A nanobody against a helical face of a DUF1937 protein

The surface covered by this nanobody consisted mainly of one exposed helix, together with neighbouring loop and helix residues, on a DUF1937 domain-containing protein from Desulfovibrionaceae. Every structure and outcome described here was predicted by a model, and none was measured.

Target sequence: MVRRIYLASPYTSPDEIQCICRYGQVCLMTAQLLREGHLVFSPIAHSHPLAGYGLPVEFEFWQRHCLSFLETWATDLWVLTLWGWEDSRGVNAEIEFARQRGLPVSLINLLGQTEPYHV

Starting nanobody: QVQLVESGGGLVQAGGSLRLSCAASGRTDNILLMGWFRQAPGKEREFVAVVIWDRDIKDYAHSVKGRFTISRDNAKNTVYLQMNSLKPEDTAVYYCAVHNDDDSGKGSSYWGQGTQVTVSS

This is the structural model for those sequences.
């Protein structure tokens, strides 16, 4: 069965370099998962390149857009466990949304190892 | 610890080119990315270009895309910024930055001292 993975990851940091690093890391994981035959949507890989086109920067704008994929498309929520993911506003909102809808949630590390997340 | 040394800045006429270099020394076996930021007088520091070190994946600020090229020399732990078609708006102090993988997993960021680029009209 082909999974449709919503790949959540932290992004926002007062350290601009960390934001760019987080973007690069989720792009690498997205590419690996796609190469393995999964279908993957990463909200960060999607939104980061668009930031320079005059779009809103507010959390609520991106949350509404990205959650539509989680609501209607995804079979699984996977969380890339980059440092600080537990405190991410966006990741926590996505986990809560998945919990309310009974969507399976897993953690995935940088080595691609997955484990179920008990919400 | 990482030390960063920038070079290559200077004065150039609009439409001209400059090439910046930044060499990393100290602990360099754990570099995740290196890149360039800039700060014009009276403005906040802004992102210019970055390379994700192990995959040679590059990203650019929209304002420099197509004019600037970032590249790396992995053997020398050095990143370069080729700046073509320079505009007066590119006038700034250019800072090299590195983000390393550290023992905490958070990573650590280090900044160079900066090199002045001035583009005359």
């Amino acid at each position: 069965m082909v999974r449709r993975i919503y790949l959540a990851s932290p992004y926002t940091s007062p350290d601009e370099i960390q934001c760019i690093c987080r973007y690069g890391q989720v792009c690498l994981m997205t590419a690996q998962l796609l190469r393995e035959g999964h279908l993957v949507f990463s909200p960060i890989a999607h939104s980061h390149p668009l930031a320079g086109y005059g779009l809103p920067v507010e959390f609520e704008f991106w949350q509404r857009h990205c959650l539509s994929f989680l609501e209607t498309w995804a079979t699984d929520l996977w969380v890339l466990t980059l440092w600080g993911w537990e405190d991410s506003r966006g990741v926590n909102a996505e986990i809560e949304f998945a919990r309310q809808r009974g969507l399976p949630v897993s953690l995935i590390n940088l080595l691609g190892q997955t484990e179920p997340y008990h919400v | 610890q990482v030390q960063l040394v920038e070079s290559g800045g200077g004065l150039v006429q609009a439409g001209g080119s400059l090439r910046l270099s930044c060499a990393a020394s100290g602990r360099t076996d754990n570099i995740l990315l290196m890149g360039w930021f800039r700060q014009a007088p009276g403005k906040e520091r802004e992102f210019v270009a970055v390379v994700i070190w192990d995959r040679d994946i590059k990203d650019y600020a929209h304002s420099v895309k197509g004019r600037f090229t970032i590249s790396r020399d992995n053997a020398k732990n050095t990143v370069y910024l080729q700046m073509n078609s320079l505009k007066p708006e590119d006038t700034a102090v250019y800072y090299c930055a590195v983000h390393n993988d550290d023992d905490s997993g958070k990573g650590s960021s280090y900044w160079g001292q900066g090199t002045q680029v001035t583009v005359s009209s």

Residues are numbered sequentially along each chain, without an antibody numbering scheme. In the starting complex, all three CDR loops and several framework residues met the target, mostly along the helix from E16 to L28. Each step mutated the baseline, meaning the best design up to that point.

1. The first step combined D59G/G105N/S109N. Binder D59, in CDR2, had hydrogen-bonded to target H48. In CDR3, G105 had grazed target W83, while S109 had hydrogen-bonded to target D15 and rested against I17. The mutations severely compromised predicted affinity and were discarded. The model could not place the variant reliably, so its contacts were unknown. Disruption of the hydrogen bonds was a plausible cause, but no single mutation could be blamed.

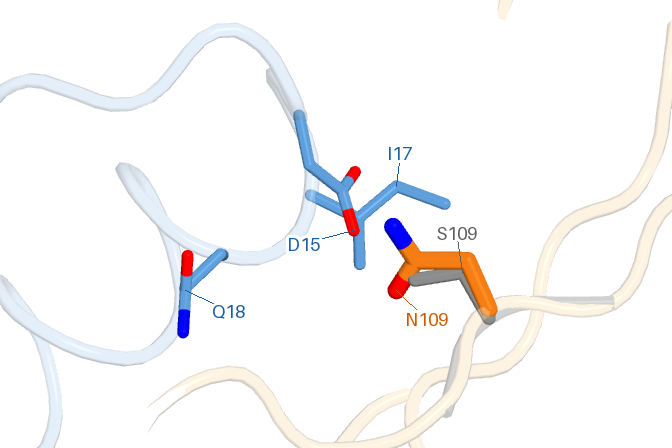
S109N, with the variant laid onto the earlier pose, showing the old side chain in gray, the new one in orange and target D15, I17 and Q18 in blue. These views use one predicted model apiece and draw its polar contacts as dashes; a bond that most other predictions lack is treated as absent in the text.

2. K106I replaced a CDR3 lysine that lay against target W83 and shared a backbone hydrogen bond with Q18. Per the model, it probably impaired recognition of the target, and the lysine stayed. Again no dependable pose emerged. A β-branched isoleucine may have suited this loop less well than a flexible, polar side chain.

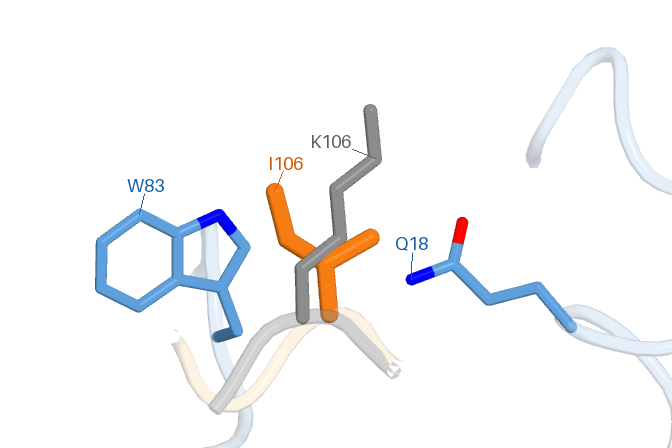
K106I beside target Q18 and W83.

3. G107P altered the next CDR3 residue, a glycine with no persistent target contact. By the model's reckoning, the variant was a stronger binder, and it became the baseline. The proline packed against target W83. Proline rings sit well on aromatic surfaces and also restrict the backbone, so both added contact and a stiffer loop may have helped.

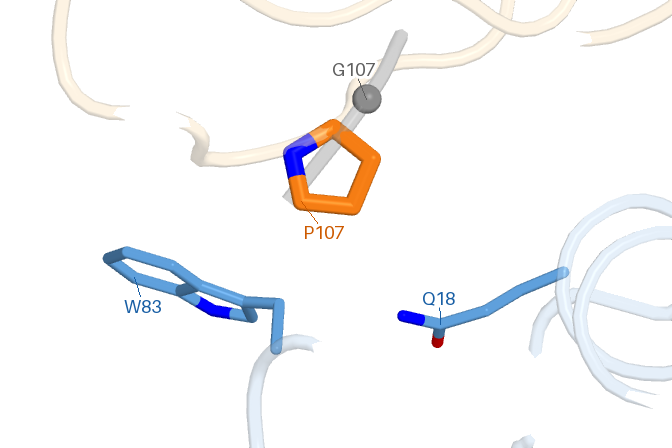
G107P with target Q18 and W83.

4. S109T added a methyl group to the CDR3 serine that bonded to target D15 and touched I17. The mutation was likely detrimental to binding and was dropped. Threonine kept both interactions, but the surrounding packing shifted: binder L33 gained contact with target I17, while binder F37 lost target E16 and binder A97 lost target I17. This suggested that the site had little room for a branch.

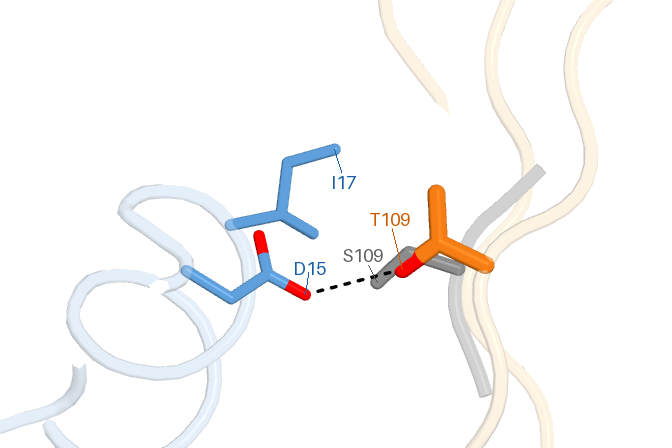
S109T next to target D15 and I17.

5. I52Y changed a CDR2 isoleucine that lay over target G24. The mutation greatly boosted predicted affinity and was carried forward with G107P. The tyrosine still covered G24, but also packed against target I20 and hydrogen-bonded to its backbone. A glycine leaves a shallow hollow on a helix and exposes the nearby main chain, and the ring and its hydroxyl probably took advantage of both features.

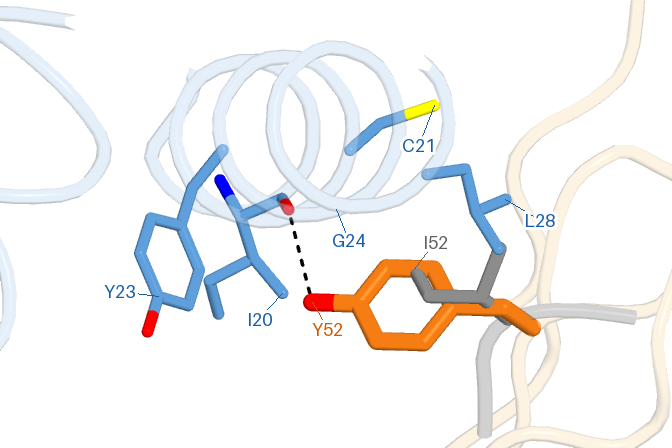
I52Y among target I20, C21, Y23, G24 and L28.

6. K106E reversed the charge of the CDR3 lysine, which in this baseline touched only target W83. Per the model, it probably left recognition intact, and the baseline was unchanged. Glutamate leaned on W83 as lysine had. The contact thus seemed to depend on the flexible hydrocarbon stem common to both, with little regard for the sign of the charge.

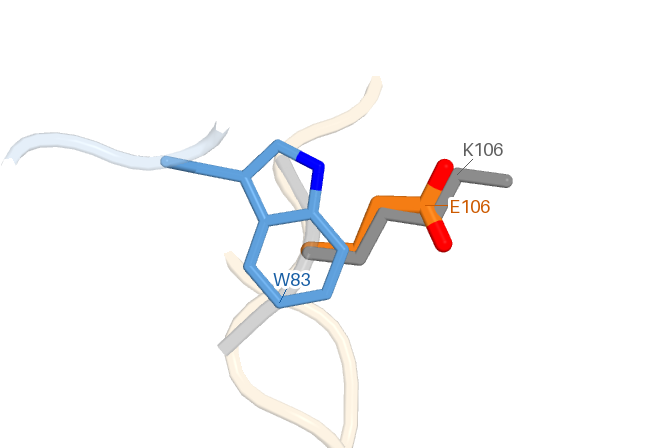
K106E beside target W83.

7. H99N shortened a CDR3 residue that packed against target I17, Q18 and C21. By the model's reckoning, the variant was a far weaker binder than the baseline, and it was set aside. Asparagine retained I17 and C21 but no longer reached Q18. Binder S109 also lost its contact with target I17, although binder L33 gained one. The small, polar amide probably filled this largely nonpolar site poorly.

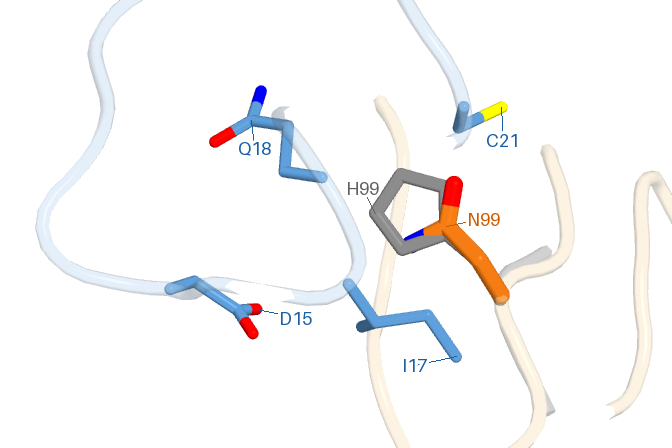
H99N with target D15, I17, Q18 and C21.

8. Y52K/R55K/D59K placed three lysines in CDR2. Y52 had engaged target I20 and G24, R55 had lain on target L28 near the like-charged R35, and D59 had by now only brushed target Y23. The combination was likely very detrimental to binding and was not kept. No trustworthy pose was obtained. Loss of the tyrosine ring and added positive charge near target R35 were both possible causes, which this step could not separate.

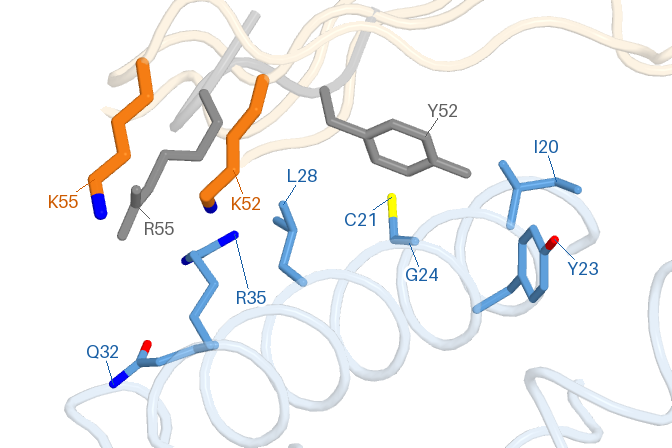
Y52K and R55K with target I20, C21, Y23, G24, L28, Q32 and R35.

9. Y52Q/I57G/S104G exchanged the same tyrosine along with two residues in marginal contact, CDR2 I57 at target L28 and CDR3 S104 at target W83. The mutations compromised predicted affinity, and the baseline stood. Glutamine hydrogen-bonded to target Q25 and the backbone of C21, and packed against G24 and L28, but left I20. Binder G57 still skimmed target L28, and G104 made no lasting contact. The new bonds apparently failed to offset the lost ring, the flexibility of two more glycines, or both.

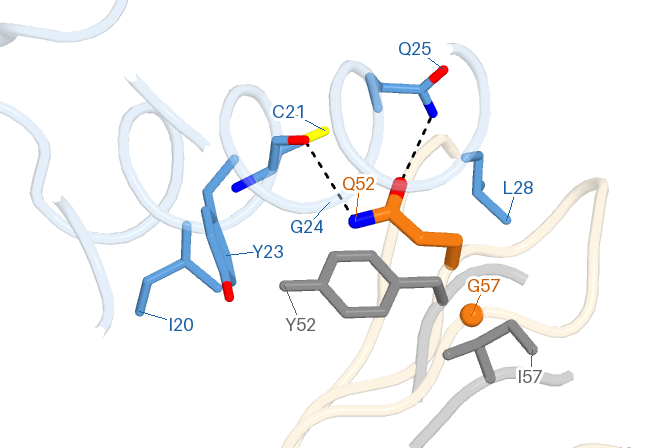
Y52Q and I57G with target I20, C21, Y23, G24, Q25 and L28.

10. Y52L/R55G/I57W again replaced the tyrosine over target I20 and G24, together with the arginine that rested on L28 and the isoleucine that scarcely reached it. Per the model, the set probably enhanced recognition, and it became the baseline. Binder W57 spanned target I20, Y23, G24 and L28, while L52 covered G24, Q25 and L28. Binder G55 only grazed L28, and binder A97 lost target I17. The tryptophan may have taken over the tyrosine's role, and removing the arginine may have eased repulsion from target R35, but the gain belonged to the set as a whole.

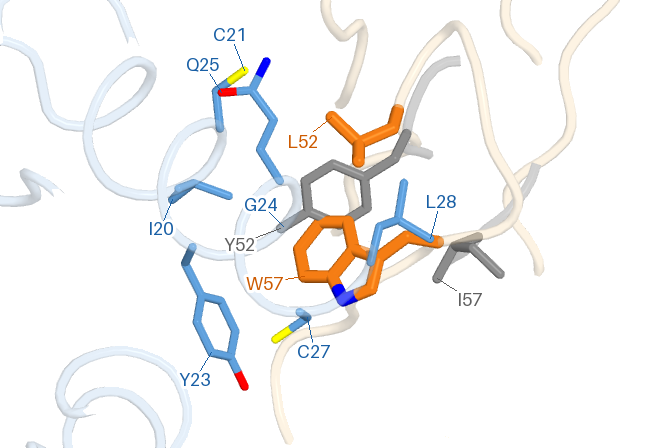
Y52L and I57W with target I20, C21, Y23, G24, Q25, C27 and L28.

11. L32I swapped a CDR1 leucine on target C21 for its isomer. By the model's reckoning, the variant was about as good a binder as the baseline, which was retained. Isoleucine still touched C21, although neighbouring L33 lost target I20. Either aliphatic shape appeared adequate here.

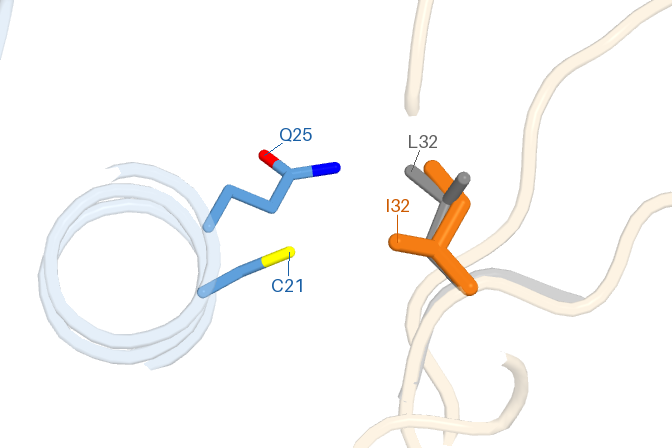
L32I near target C21 and Q25.

12. G55L/D56W/H99K enlarged two CDR2 residues at the fringe of target L28 and replaced the histidine on I17, Q18 and C21. The combination was likely to be strongly detrimental to binding and was discarded. Neither L55 nor W56 held a steady contact. K99 kept the histidine's partners and formed a salt bridge with target D15, but binder L52 lost target Q25 and S109 lost its packing on I17. Partial burial of the lysine's charge or distortion of CDR2 could have outweighed the salt bridge.

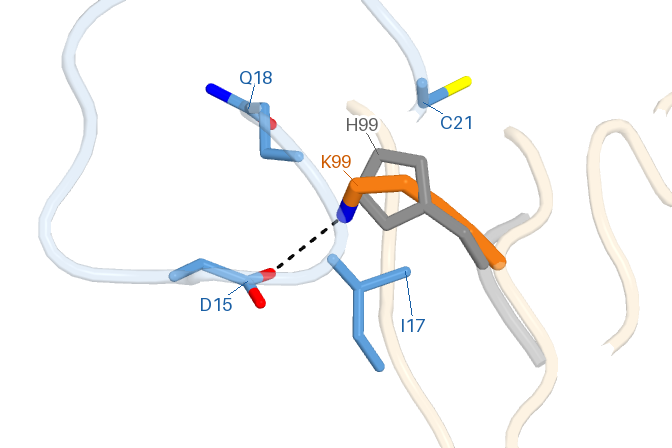
H99K with target D15, I17, Q18 and C21.

13. G105D introduced an acid at the CDR3 glycine that lightly touched target W83. The mutation spared predicted affinity but was not adopted. The aspartate had no stable target contact and probably faced the solvent, where a charge costs little.

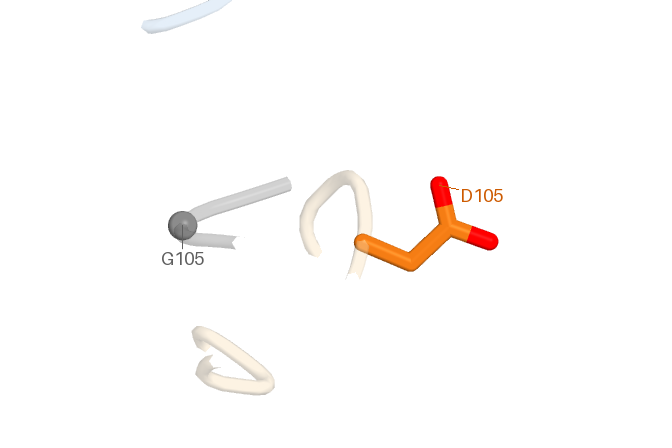
G105D, with the old binder laid onto the new pose and no target residue near enough to draw.

14. H99L put an aliphatic side chain in place of the histidine against target I17, Q18 and C21. Per the model, recognition probably remained intact, and the baseline kept its histidine. Leucine reached the same residues, including the Q18 that asparagine had missed. Position 99 therefore seemed to need bulk that packs well, with no special requirement for an imidazole.

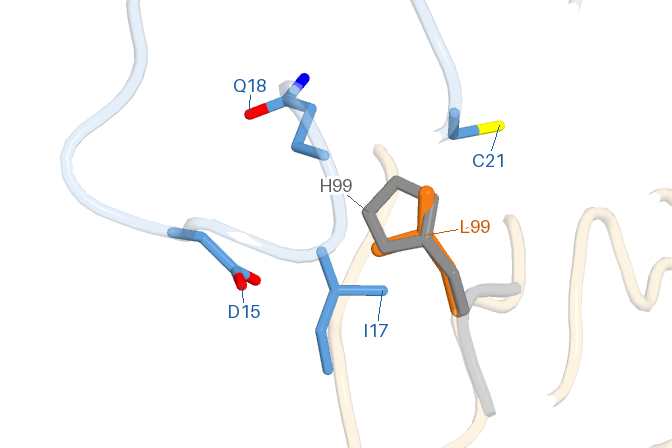
H99L with target D15, I17, Q18 and C21.

15. W57L/H99L/G105D joined the previous two mutations to a replacement of the tryptophan lying across target I20, Y23, G24 and L28. By the model's reckoning, this variant was a much weaker binder, and it was dropped. L57 touched target G24, C27 and L28 but missed I20 and Y23. L99 kept its partners, while binder L52 lost target Q25 and S109 lost I17. New contacts did not compensate: binder D105 made a backbone hydrogen bond with target W83, D59 bonded to target H48, and H62 met target G52 and Y53. Since the other two mutations had each been neutral alone, W57L was the likeliest cause, although a combined effect remained possible.

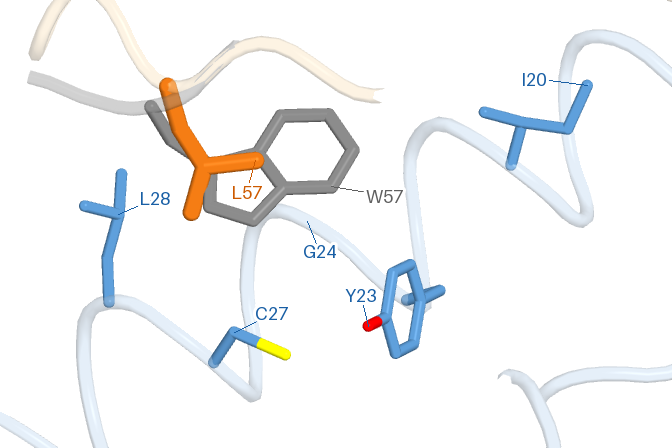
W57L with target I20, Y23, G24, C27 and L28.

16. W57Y set a different aromatic residue in place of the tryptophan on target I20, Y23, G24 and L28. Relative to the baseline it was likely neutral for binding, and tryptophan was retained. Tyrosine packed against target Y23, G24 and C27, giving up I20 and L28. Both aromatic residues reached Y23 whereas leucine had not, which suggested that a flat ring across Y23 and G24 was the useful feature.

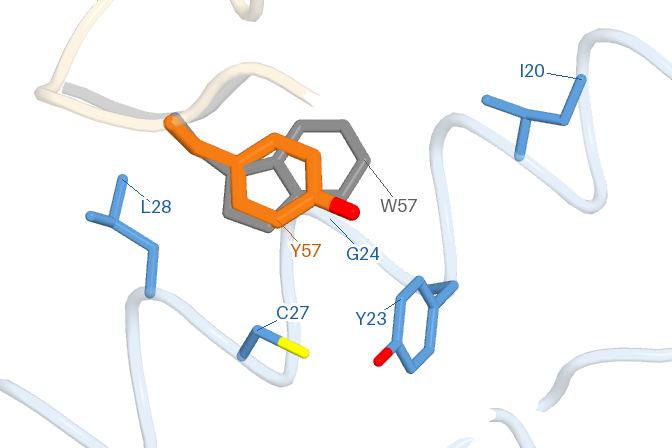
W57Y with target I20, Y23, G24, C27 and L28.

The best design overall came from step 10 and differed from the start by I52L/R55G/I57W/G107P. It was predicted to bind far better than the starting nanobody, and its interface was modelled with confidence.

Final nanobody: QVQLVESGGGLVQAGGSLRLSCAASGRTDNILLMGWFRQAPGKEREFVAVVLWDGDWKDYAHSVKGRFTISRDNAKNTVYLQMNSLKPEDTAVYYCAVHNDDDSGKPSSYWGQGTQVTVSS

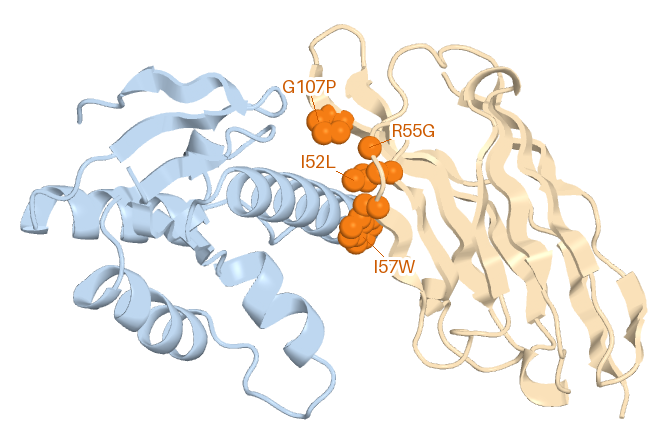
The final complex, with the target in pale blue, the binder in pale orange and the side chains that differ from the start as orange spheres.

For this target, the predictions favored close, largely nonpolar coverage of the helix. Binder L32, L33, F37, F47, V50 and W111 enclosed target I17, I20 and C21, although only position 32 was varied, and it accepted isoleucine. Around target G24, the predictions favored an aromatic ring from CDR2: tyrosine at 52 or, better, tryptophan or tyrosine at 57 alongside L52 and G55. In CDR3 they favored histidine or leucine at 99, a small serine at 109 to bond with target D15, and proline at 107 against target W83, with a flexible residue of either charge at 106.

They disfavored asparagine at 99, β-branched residues at 106 and 109, and the combinations that loaded CDR2 with lysines or removed its ring from the helix without supplying another. Variants that gained a hydrogen bond or salt bridge while losing established packing were still predicted to bind more weakly.